# Mutating an antibody Fv against aspartate dehydrogenase

The target was aspartate dehydrogenase from *Sporofaciens musculi*.

Target sequence: MFHLFRKTKINPVTEKYDPNIQKPVLRCSICTGEQVAGFKDLHTGKFTDIMLIRNEKDLEAFKEQYGVTELTKEF

Starting Fv, numbered sequentially along each chain: VH: QVQLVQSGAEVKKPGSSVKVSCKASGYSISSSMMHWVRQAPGQGLEWIGYIYPSFDVTEYNQNFKDKATITADESTNTAYMELSSLRSEDTAFYFCARRDSGNAYWGQGTTVTVSS VL: DIQLTQSPSSLSASVGDRVTMSCKSSQSLKNWFIDMDLLAWYQQKPGKAPKLLIYWADKLQSGVPSRFSGSGSGTDFTLTISSLQPEDIATYYCHQYGDLSTFGGGTKLEIK

This is the structural model for those sequences.
């Protein structure tokens, strides 16, 4: 039986974004309090929801996963 | 253009269950919260819970955790709320509701009546 | 869980009166990231779905008459109708949406 188990993960954030075509956004619902981190296409304006954000810890996890330093707030 | 259309009125006996549907048009339910709210006759609004389908996340008011089950079918753009072990106290209007960054949208409401 | 307490539970006033009603939260409603109070006010008439009047405690929703205003911050909030009109007969609910969701018990507004 072969085990595919890696002792270390030697990779950067595996789902990097392209800042030339998309920007990281925290979408903040005016009426429901939901906050969703994702990426907005700079050409089409389409938002892709990536992670539900319930607290600061969730936001930091998103930033680390995708190599994001700051997010634009959008409503 | 955004519209939420709920299933029709239900009359149920105590101990049974009911499943209320909320069909959305004008947007996809996948990437947004859908809330459920009830209002007993002559009473105030009571939040039941929400679903965010693309994350497969549901959250409930503590008072409804053993009463309500919220689901969604993204292929039909429809959310559902099922109430179990119905009692007379569950007699109410039930609303689905969705909000975006600029508006609040409510279904027309579904009356659920629980009587012998 | 956050509790919202509205007062008074009912209120009677004349057309043209200035009307105020209160909503108090058991916890601050200020959001950790956007620095806004996540409190809304709804108007509901019998047999109808609630209508959003105010969001972020003091922002008037599009299409709502300017006689409606919201004020307050943190835990204490007020809805004001500057000059009561006959069509303002309704029940008014505050709603917090910062930590799950909670409605206040409502203030029923009647015309004398």
């Amino acid at each position: 039986m072969f085990h595919l188990f890696r002792k270390t993960k030697i990779n950067p954030v595996t789902e990097k974004y392209d800042p030339n075509i998309q920007k990281p956004v925290l979408r903040c619902s005016i009426c429901t309090g939901e906050q969703v981190a994702g990426f907005k296409d700079l050409h089409t304006g389409k938002f892709t929801d990536i992670m539900l954000i319930r607290n600061e810890k969730d936001l930091e996890a998103f930033k680390e996963q995708y190599g994001v330093t700051e997010l634009t707030k959008e409503f | 253009q955004v519209q939420l259309v709920q299933s029709g009125a239900e009359v149920k006996k105590p101990g049974s269950s009911v499943k209320v549907s909320c069909k959305a048009s004008g947007y996809s339910i996948s990437s947004s919260m859908m809330h459920w709210v009830r209002q007993a006759p002559g009473q105030g609004l009571e939040w039941i819970g929400y679903i965010y389908p693309s994350f497969d996340v549901t959250e409930y008011n503590q008072n409804f955790k053993d009463k309500a089950t919220i689901t969604a079918d993204e292929s039909t753009n429809t959310a559902y709320m099922e109430l179990s072990s119905l009692r007379s106290e569950d007699t109410a209007f039930y609303f689905c509701a969705r909000r975006d960054s600029g508006n609040a949208y409510w279904g027309q409401g579904t009356t659920v009546t629980v009587s012998s | 869980d956050i509790q919202l307490t509205q007062s008074p539970s009912s209120l009677s006033a004349s057309v043209g009166d200035r009307v105020t009603m209160s909503c108090k939260s058991s916890q601050s409603l200020k959001n950790w990231f956007i620095d806004m109070d996540l409190l809304a006010w709804y108007q509901q008439k019998p047999g109808k779905a609630p209508k959003l009047l105010i969001y972020w405690a003091d922002k008037l929703q599009s299409g709502v008459p300017s006689r409606f205003s919201g004020s307050g911050s943190g835990t204490d909030f007020t809805l004001t109708i500057s000059s009561l009109q006959p069509e303002d007969i309704a029940t008014y609910y505050c709603h917090q949406y910062g930590d799950l969701s909670t409605f206040g018990g409502g203030t029923k507004l009647e015309i004398k």

All structures and binding effects here were inferred by computation rather than observed in experiments.

## Heavy F55Y and light Y97T

Against the starting Fv, this candidate was predicted to be equivalent, so the start remained the working design. Heavy Tyr55 kept much of the phenylalanine's hydrophobic packing and hydrogen-bonded to target Asp49. Light Thr97 traded the tyrosine's contacts along target Ile30, Cys31 and Thr32 for a bond to the Thr32 backbone. Gains and losses may have cancelled.

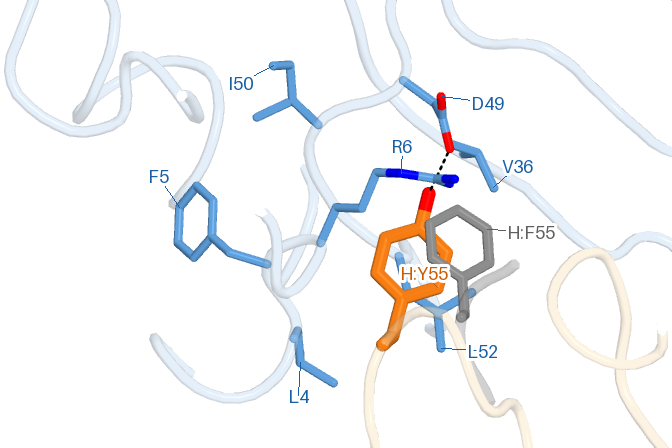
Heavy F55Y near target Val36, Asp49 and Leu52, with the old side chain gray, the new one orange and target residues blue. Here and below, any dashes link polar atoms that lie close in one sampled model; the text follows the consensus of the predictions, so the two can differ.

## Heavy S32K/F55N

The modelled interface after S32K/F55N was less stable, and the pair was dropped. Heavy Ser32 had only grazed target Glu34, whereas heavy Phe55 had covered target Val36 and Asp49 through Leu52. Losing that ring was a plausible cause, but the candidate could not be placed reliably.

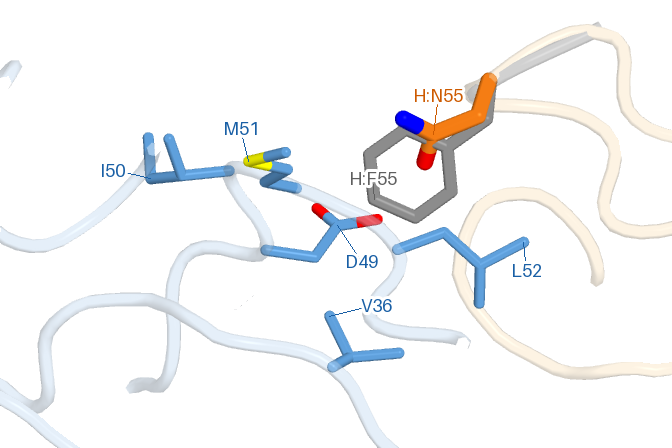
Heavy F55N, laid onto the earlier design's pose, beside target Val36 and Asp49 through Leu52.

## Heavy V57T and light L100F

Predicted affinity showed no real departure from the working design, and neither mutation was kept. Heavy Thr57 exchanged the valine's packing against target Leu52 for a hydrogen bond to the target His3 backbone. Light position 100 made no lasting contact with either side chain.

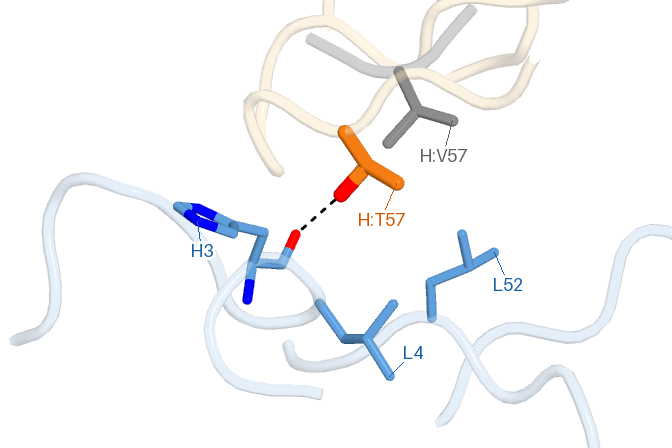
Heavy V57T with target His3, Leu4 and Leu52.

## Light F33Y

When F33Y was introduced, computed binding was essentially unchanged, so phenylalanine stayed. Both rings lay against target Leu26, Leu59 and Lys73, and the backbone bond to Lys73 persisted. The added hydroxyl found no target partner.

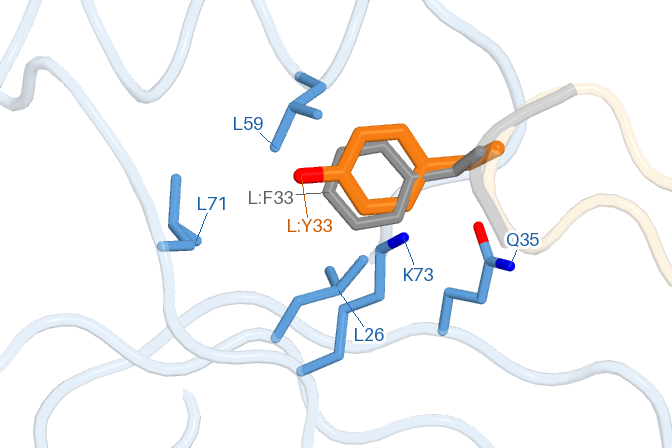
Light F33Y among target Leu26, Leu59 and Lys73.

## Heavy R99G

R99G was a large improvement for predicted binding and entered the working design. The arginine had rested on target Cys31 and Thr32 and bonded to the Cys31 backbone. Glycine instead bonded through its own backbone to target Ser29, while neighbouring heavy Asp100 gained a backbone-to-backbone bond with target Ile30. Removing the bulky side chain probably let CDR-H3 settle against this target loop.

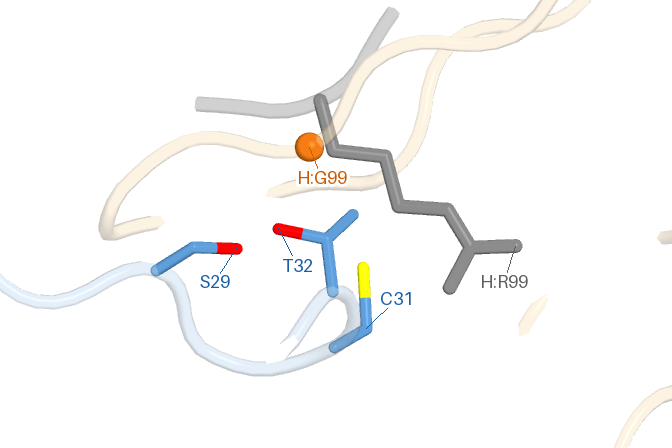
Heavy R99G beside target Ser29, Cys31 and Thr32.

## Heavy E59Q/G99T and light W56H

The predicted outcome was a large loss of affinity, and the working design stood. Heavy Gln59 lost the glutamate's salt bridge to target Arg54. Heavy Thr99 touched target Cys31, but the CDR-H3 backbone bonds to Ser29 and Ile30 disappeared. Light His56 bonded to target Ile30 while giving up the tryptophan's contact with Phe75. Any of these could have contributed.

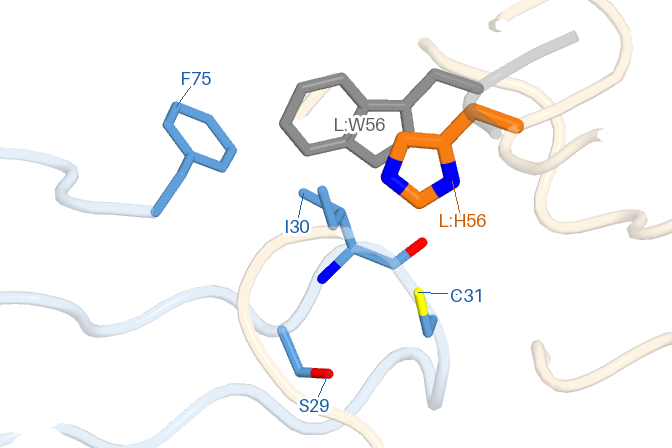
Light W56H with target Ile30, Cys31 and Phe75.

## Heavy F55N and light Y97Q

Compared with the working design, this candidate was predicted to bind far more weakly and was discarded. It removed the rings covering two target patches, one around Val36 and Leu52, the other from Ile30 to Gly33. Smaller amides presumably could not replace them, though no dependable structure emerged to show it.

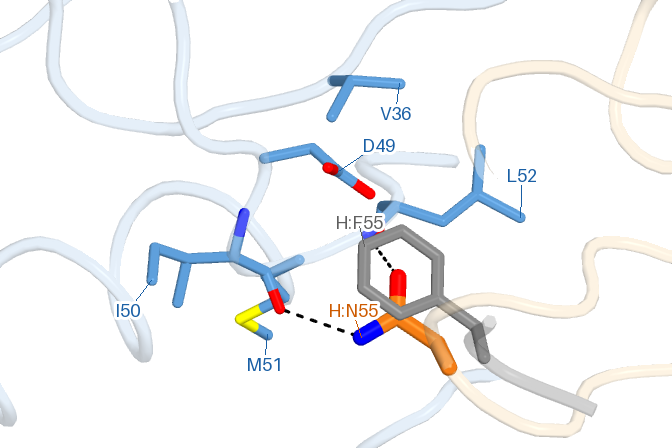
Heavy F55N with target Val36, Ile50, Met51 and Leu52.

## Heavy F55R and light I34S

After these mutations the interface was expected to be much less stable, so neither was retained. Heavy Arg55 formed a salt bridge with target Asp49 but abandoned Val36, Met51 and Leu52. Light Ser34 touched target Lys73, where isoleucine had touched Phe75. The charge pair apparently did not repay the lost hydrophobic packing.

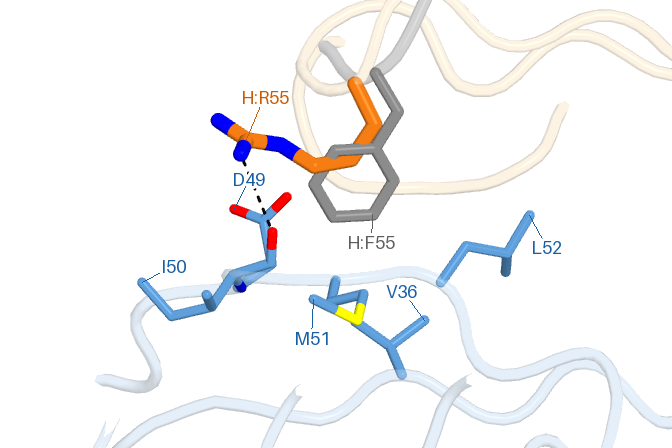
Heavy F55R near target Val36, Asp49 and Ile50.

## Heavy S32G

S32G brought no appreciable shift in computed affinity and was not adopted. Serine and glycine both merely brushed target Arg27 and Glu34, suggesting that the hydroxyl contributed little.

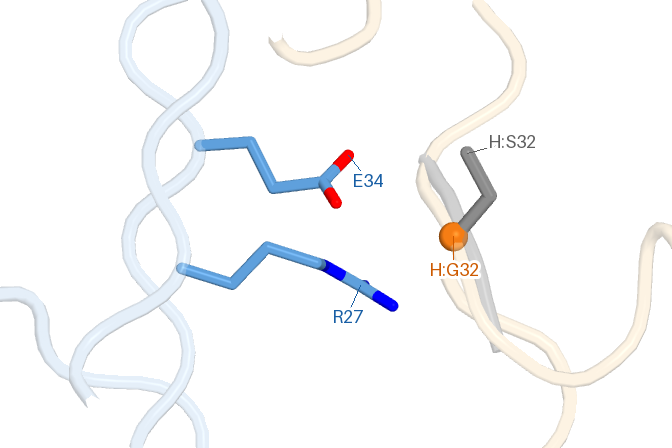
Heavy S32G beside target Arg27 and Glu34.

## Light W32N/Y97N

With W32N/Y97N in place, predicted binding was greatly weakened, and both aromatics stayed. Light Trp32 had packed against target Asn55, Glu56 and Leu59, while asparagine held no persistent contact. Light Asn97 reached only target Thr32, where tyrosine had spanned Ile30 to Gly33. Both sites likely lost useful buried surface.

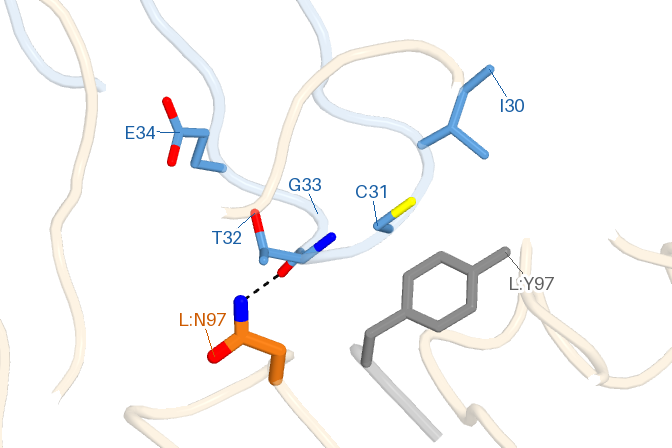
Light Y97N along target Ile30 through Glu34.

## Heavy F55Y

On its own, F55Y was a setback for modelled binding and was left out. Tyrosine hydrogen-bonded to target Asp49 and added packing from Leu4 to Arg6. However, heavy Ser31 lost its bonds to target Arg27 and Asp49, and heavy Met33 left target Leu52. Accommodating the hydroxyl may have cost the neighbours more than it gained.

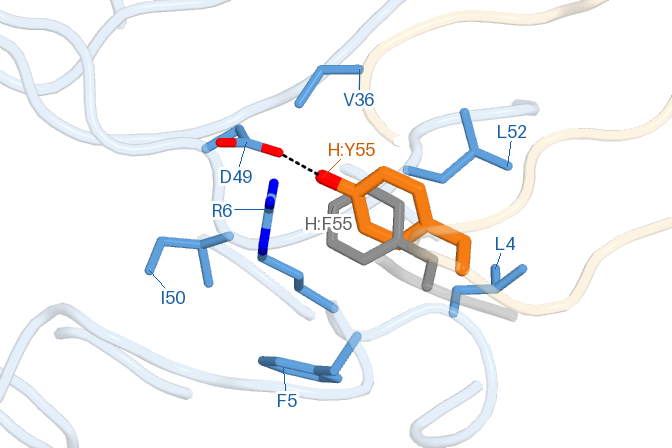
Heavy F55Y with target Leu4, Phe5, Arg6 and Asp49.

## Heavy G99R/N103S and light F33L

The prediction was a steep loss of affinity, and the candidate was set aside. Heavy Arg99 pressed against target Thr32, and the backbone bonds to Ser29 and Ile30 vanished, as they had with threonine. Heavy position 103 remained peripheral. Light Leu33 swapped target Leu59 for Gln35 and lost the backbone bond to Lys73. Given the isolated R99G result, arginine was the likeliest cause.

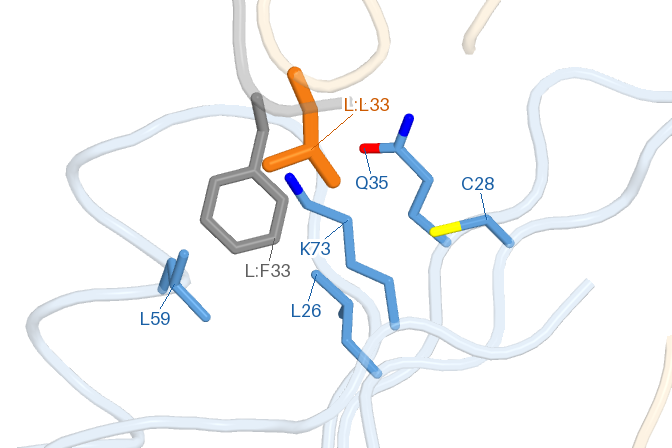
Light F33L among target Leu26, Gln35, Leu59 and Lys73.

## Heavy Y50R/S54E and light Y97D

Relative to the working design, computed binding was far weaker, and nothing was carried forward. Heavy Arg50 lost the tyrosine's faint contacts. Heavy Glu54 formed a salt bridge with target Arg6 but put negative charge beside Asp49, formerly the serine's hydrogen-bond partner. Light Asp97 contacted target Thr32 and Gly33 but released Ile30 and Cys31. Repulsion and lost packing both plausibly mattered.

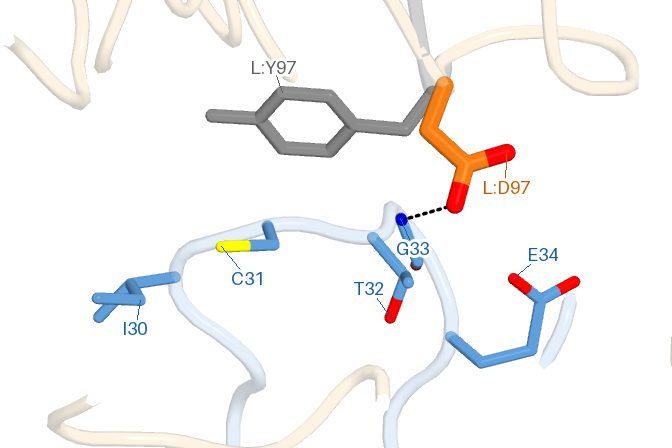
Light Y97D beside target Ile30 through Glu34.

## Heavy S101G and light F33L

The interface was predicted to be more stable with this pair, which joined the working design. Heavy Ser101 had packed against target Phe75, whereas glycine only skimmed it and Cys28 through Ile30. Light Leu33 kept the packing on target Leu26 and Lys73 and again exchanged Leu59 for Gln35. Backbone bonds to target Ser29 and Lys73 were lost, so the contacts did not explain the gain, and neither mutation could be credited alone.

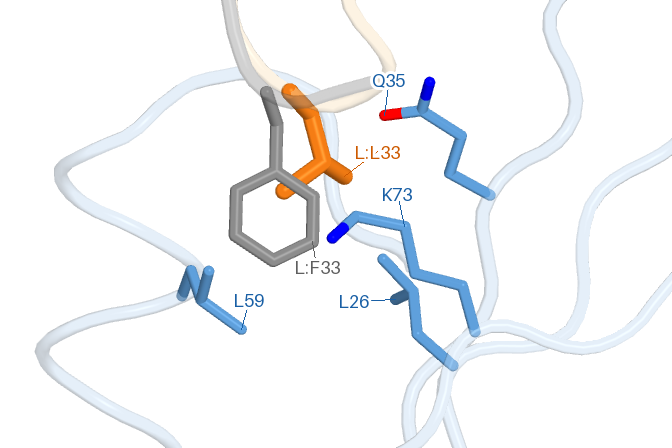
Light F33L with target Leu26, Gln35, Leu59 and Lys73.

## Heavy S32D/Y50R/G102P

Predicted affinity declined sharply from the working design, which stayed as it was. Heavy Arg50 formed a salt bridge with target Glu34, where tyrosine had only grazed Leu52, but heavy Met33 lost its backbone bond to Glu34, and heavy Tyr52 lost packing there and on Leu52. Heavy Asp32 lost the serine's slight contacts, and heavy Pro102, like glycine, hardly reached target Ile30. The new charges may have disturbed existing contacts, or proline may have constrained the loop.

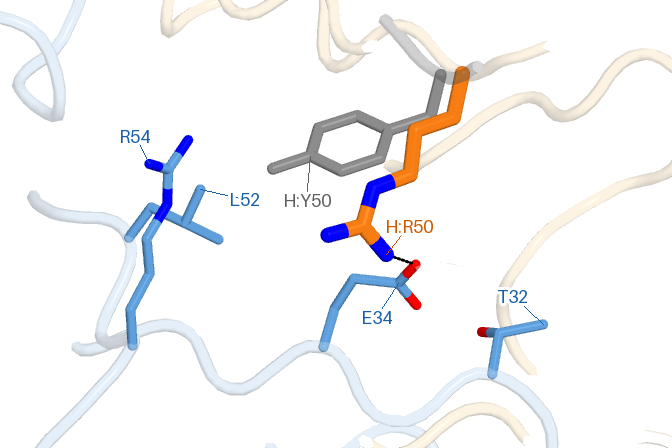
Heavy Y50R near target Glu34, Leu52 and Arg54.

## Heavy S54N/V57A/G101D

When S54N/V57A/G101D was introduced, modelled binding improved, and all three were kept. Heavy Asn54 preserved the hydrogen bond to target Asp49, packed against it and added a backbone-to-backbone bond with Lys7. Heavy Ala57 stayed marginal, and heavy Asp101 made no stable contact. Heavy Gly99 regained its bond to target Ser29, although heavy Asp100 lost its bond to target Ile30 and sat near the like-charged Glu34. The asparagine offered a plausible explanation, but it was never tested alone.

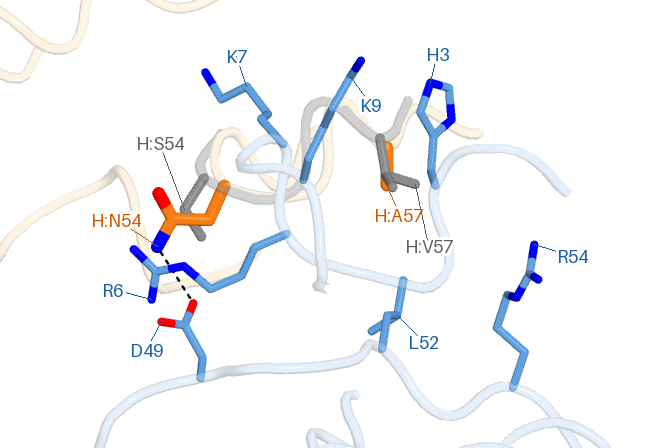
Heavy S54N/V57A with target Lys7, Asp49 and Leu52.

## The final design

The best design carried heavy S54N/V57A/R99G/S101D and light F33L. It was predicted to bind far better than the start, with a confidently modelled interface.

Final sequence: VH: QVQLVQSGAEVKKPGSSVKVSCKASGYSISSSMMHWVRQAPGQGLEWIGYIYPNFDATEYNQNFKDKATITADESTNTAYMELSSLRSEDTAFYFCARGDDGNAYWGQGTTVTVSS VL: DIQLTQSPSSLSASVGDRVTMSCKSSQSLKNWLIDMDLLAWYQQKPGKAPKLLIYWADKLQSGVPSRFSGSGSGTDFTLTISSLQPEDIATYYCHQYGDLSTFGGGTKLEIK

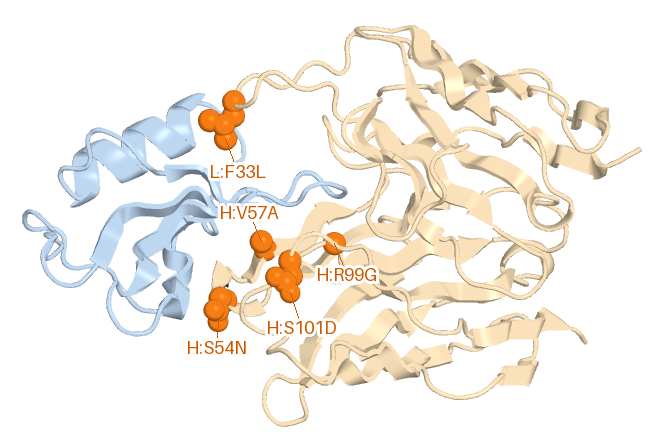
The final complex, with the target pale blue, the binder pale orange and side chains that differ from the start as orange spheres.

## What this target wants from a binder

The predictions most clearly favored glycine at heavy 99, apparently leaving room for the target's Ser29 to Thr32 loop. Around it, they favored aromatic packing: heavy Phe55 on target Val36 and Asp49 through Leu52, light Tyr97 on target Ile30 through Thr32, light Trp32 near target Leu59, and light Trp56 on target Ile30 and Phe75. Support for those light-chain rings came only from combined mutations.

Combined mutations also favored a neutral hydrogen-bonding residue such as asparagine at heavy 54, leucine at light 33, and glycine or aspartate at heavy 101.

The predictions argued against larger residues at heavy 99 and even an added hydroxyl at heavy 55. They also disfavored candidates that put an acid at heavy 54 beside target Asp49, placed arginine at heavy 50, or gave up broad hydrophobic packing for a salt bridge.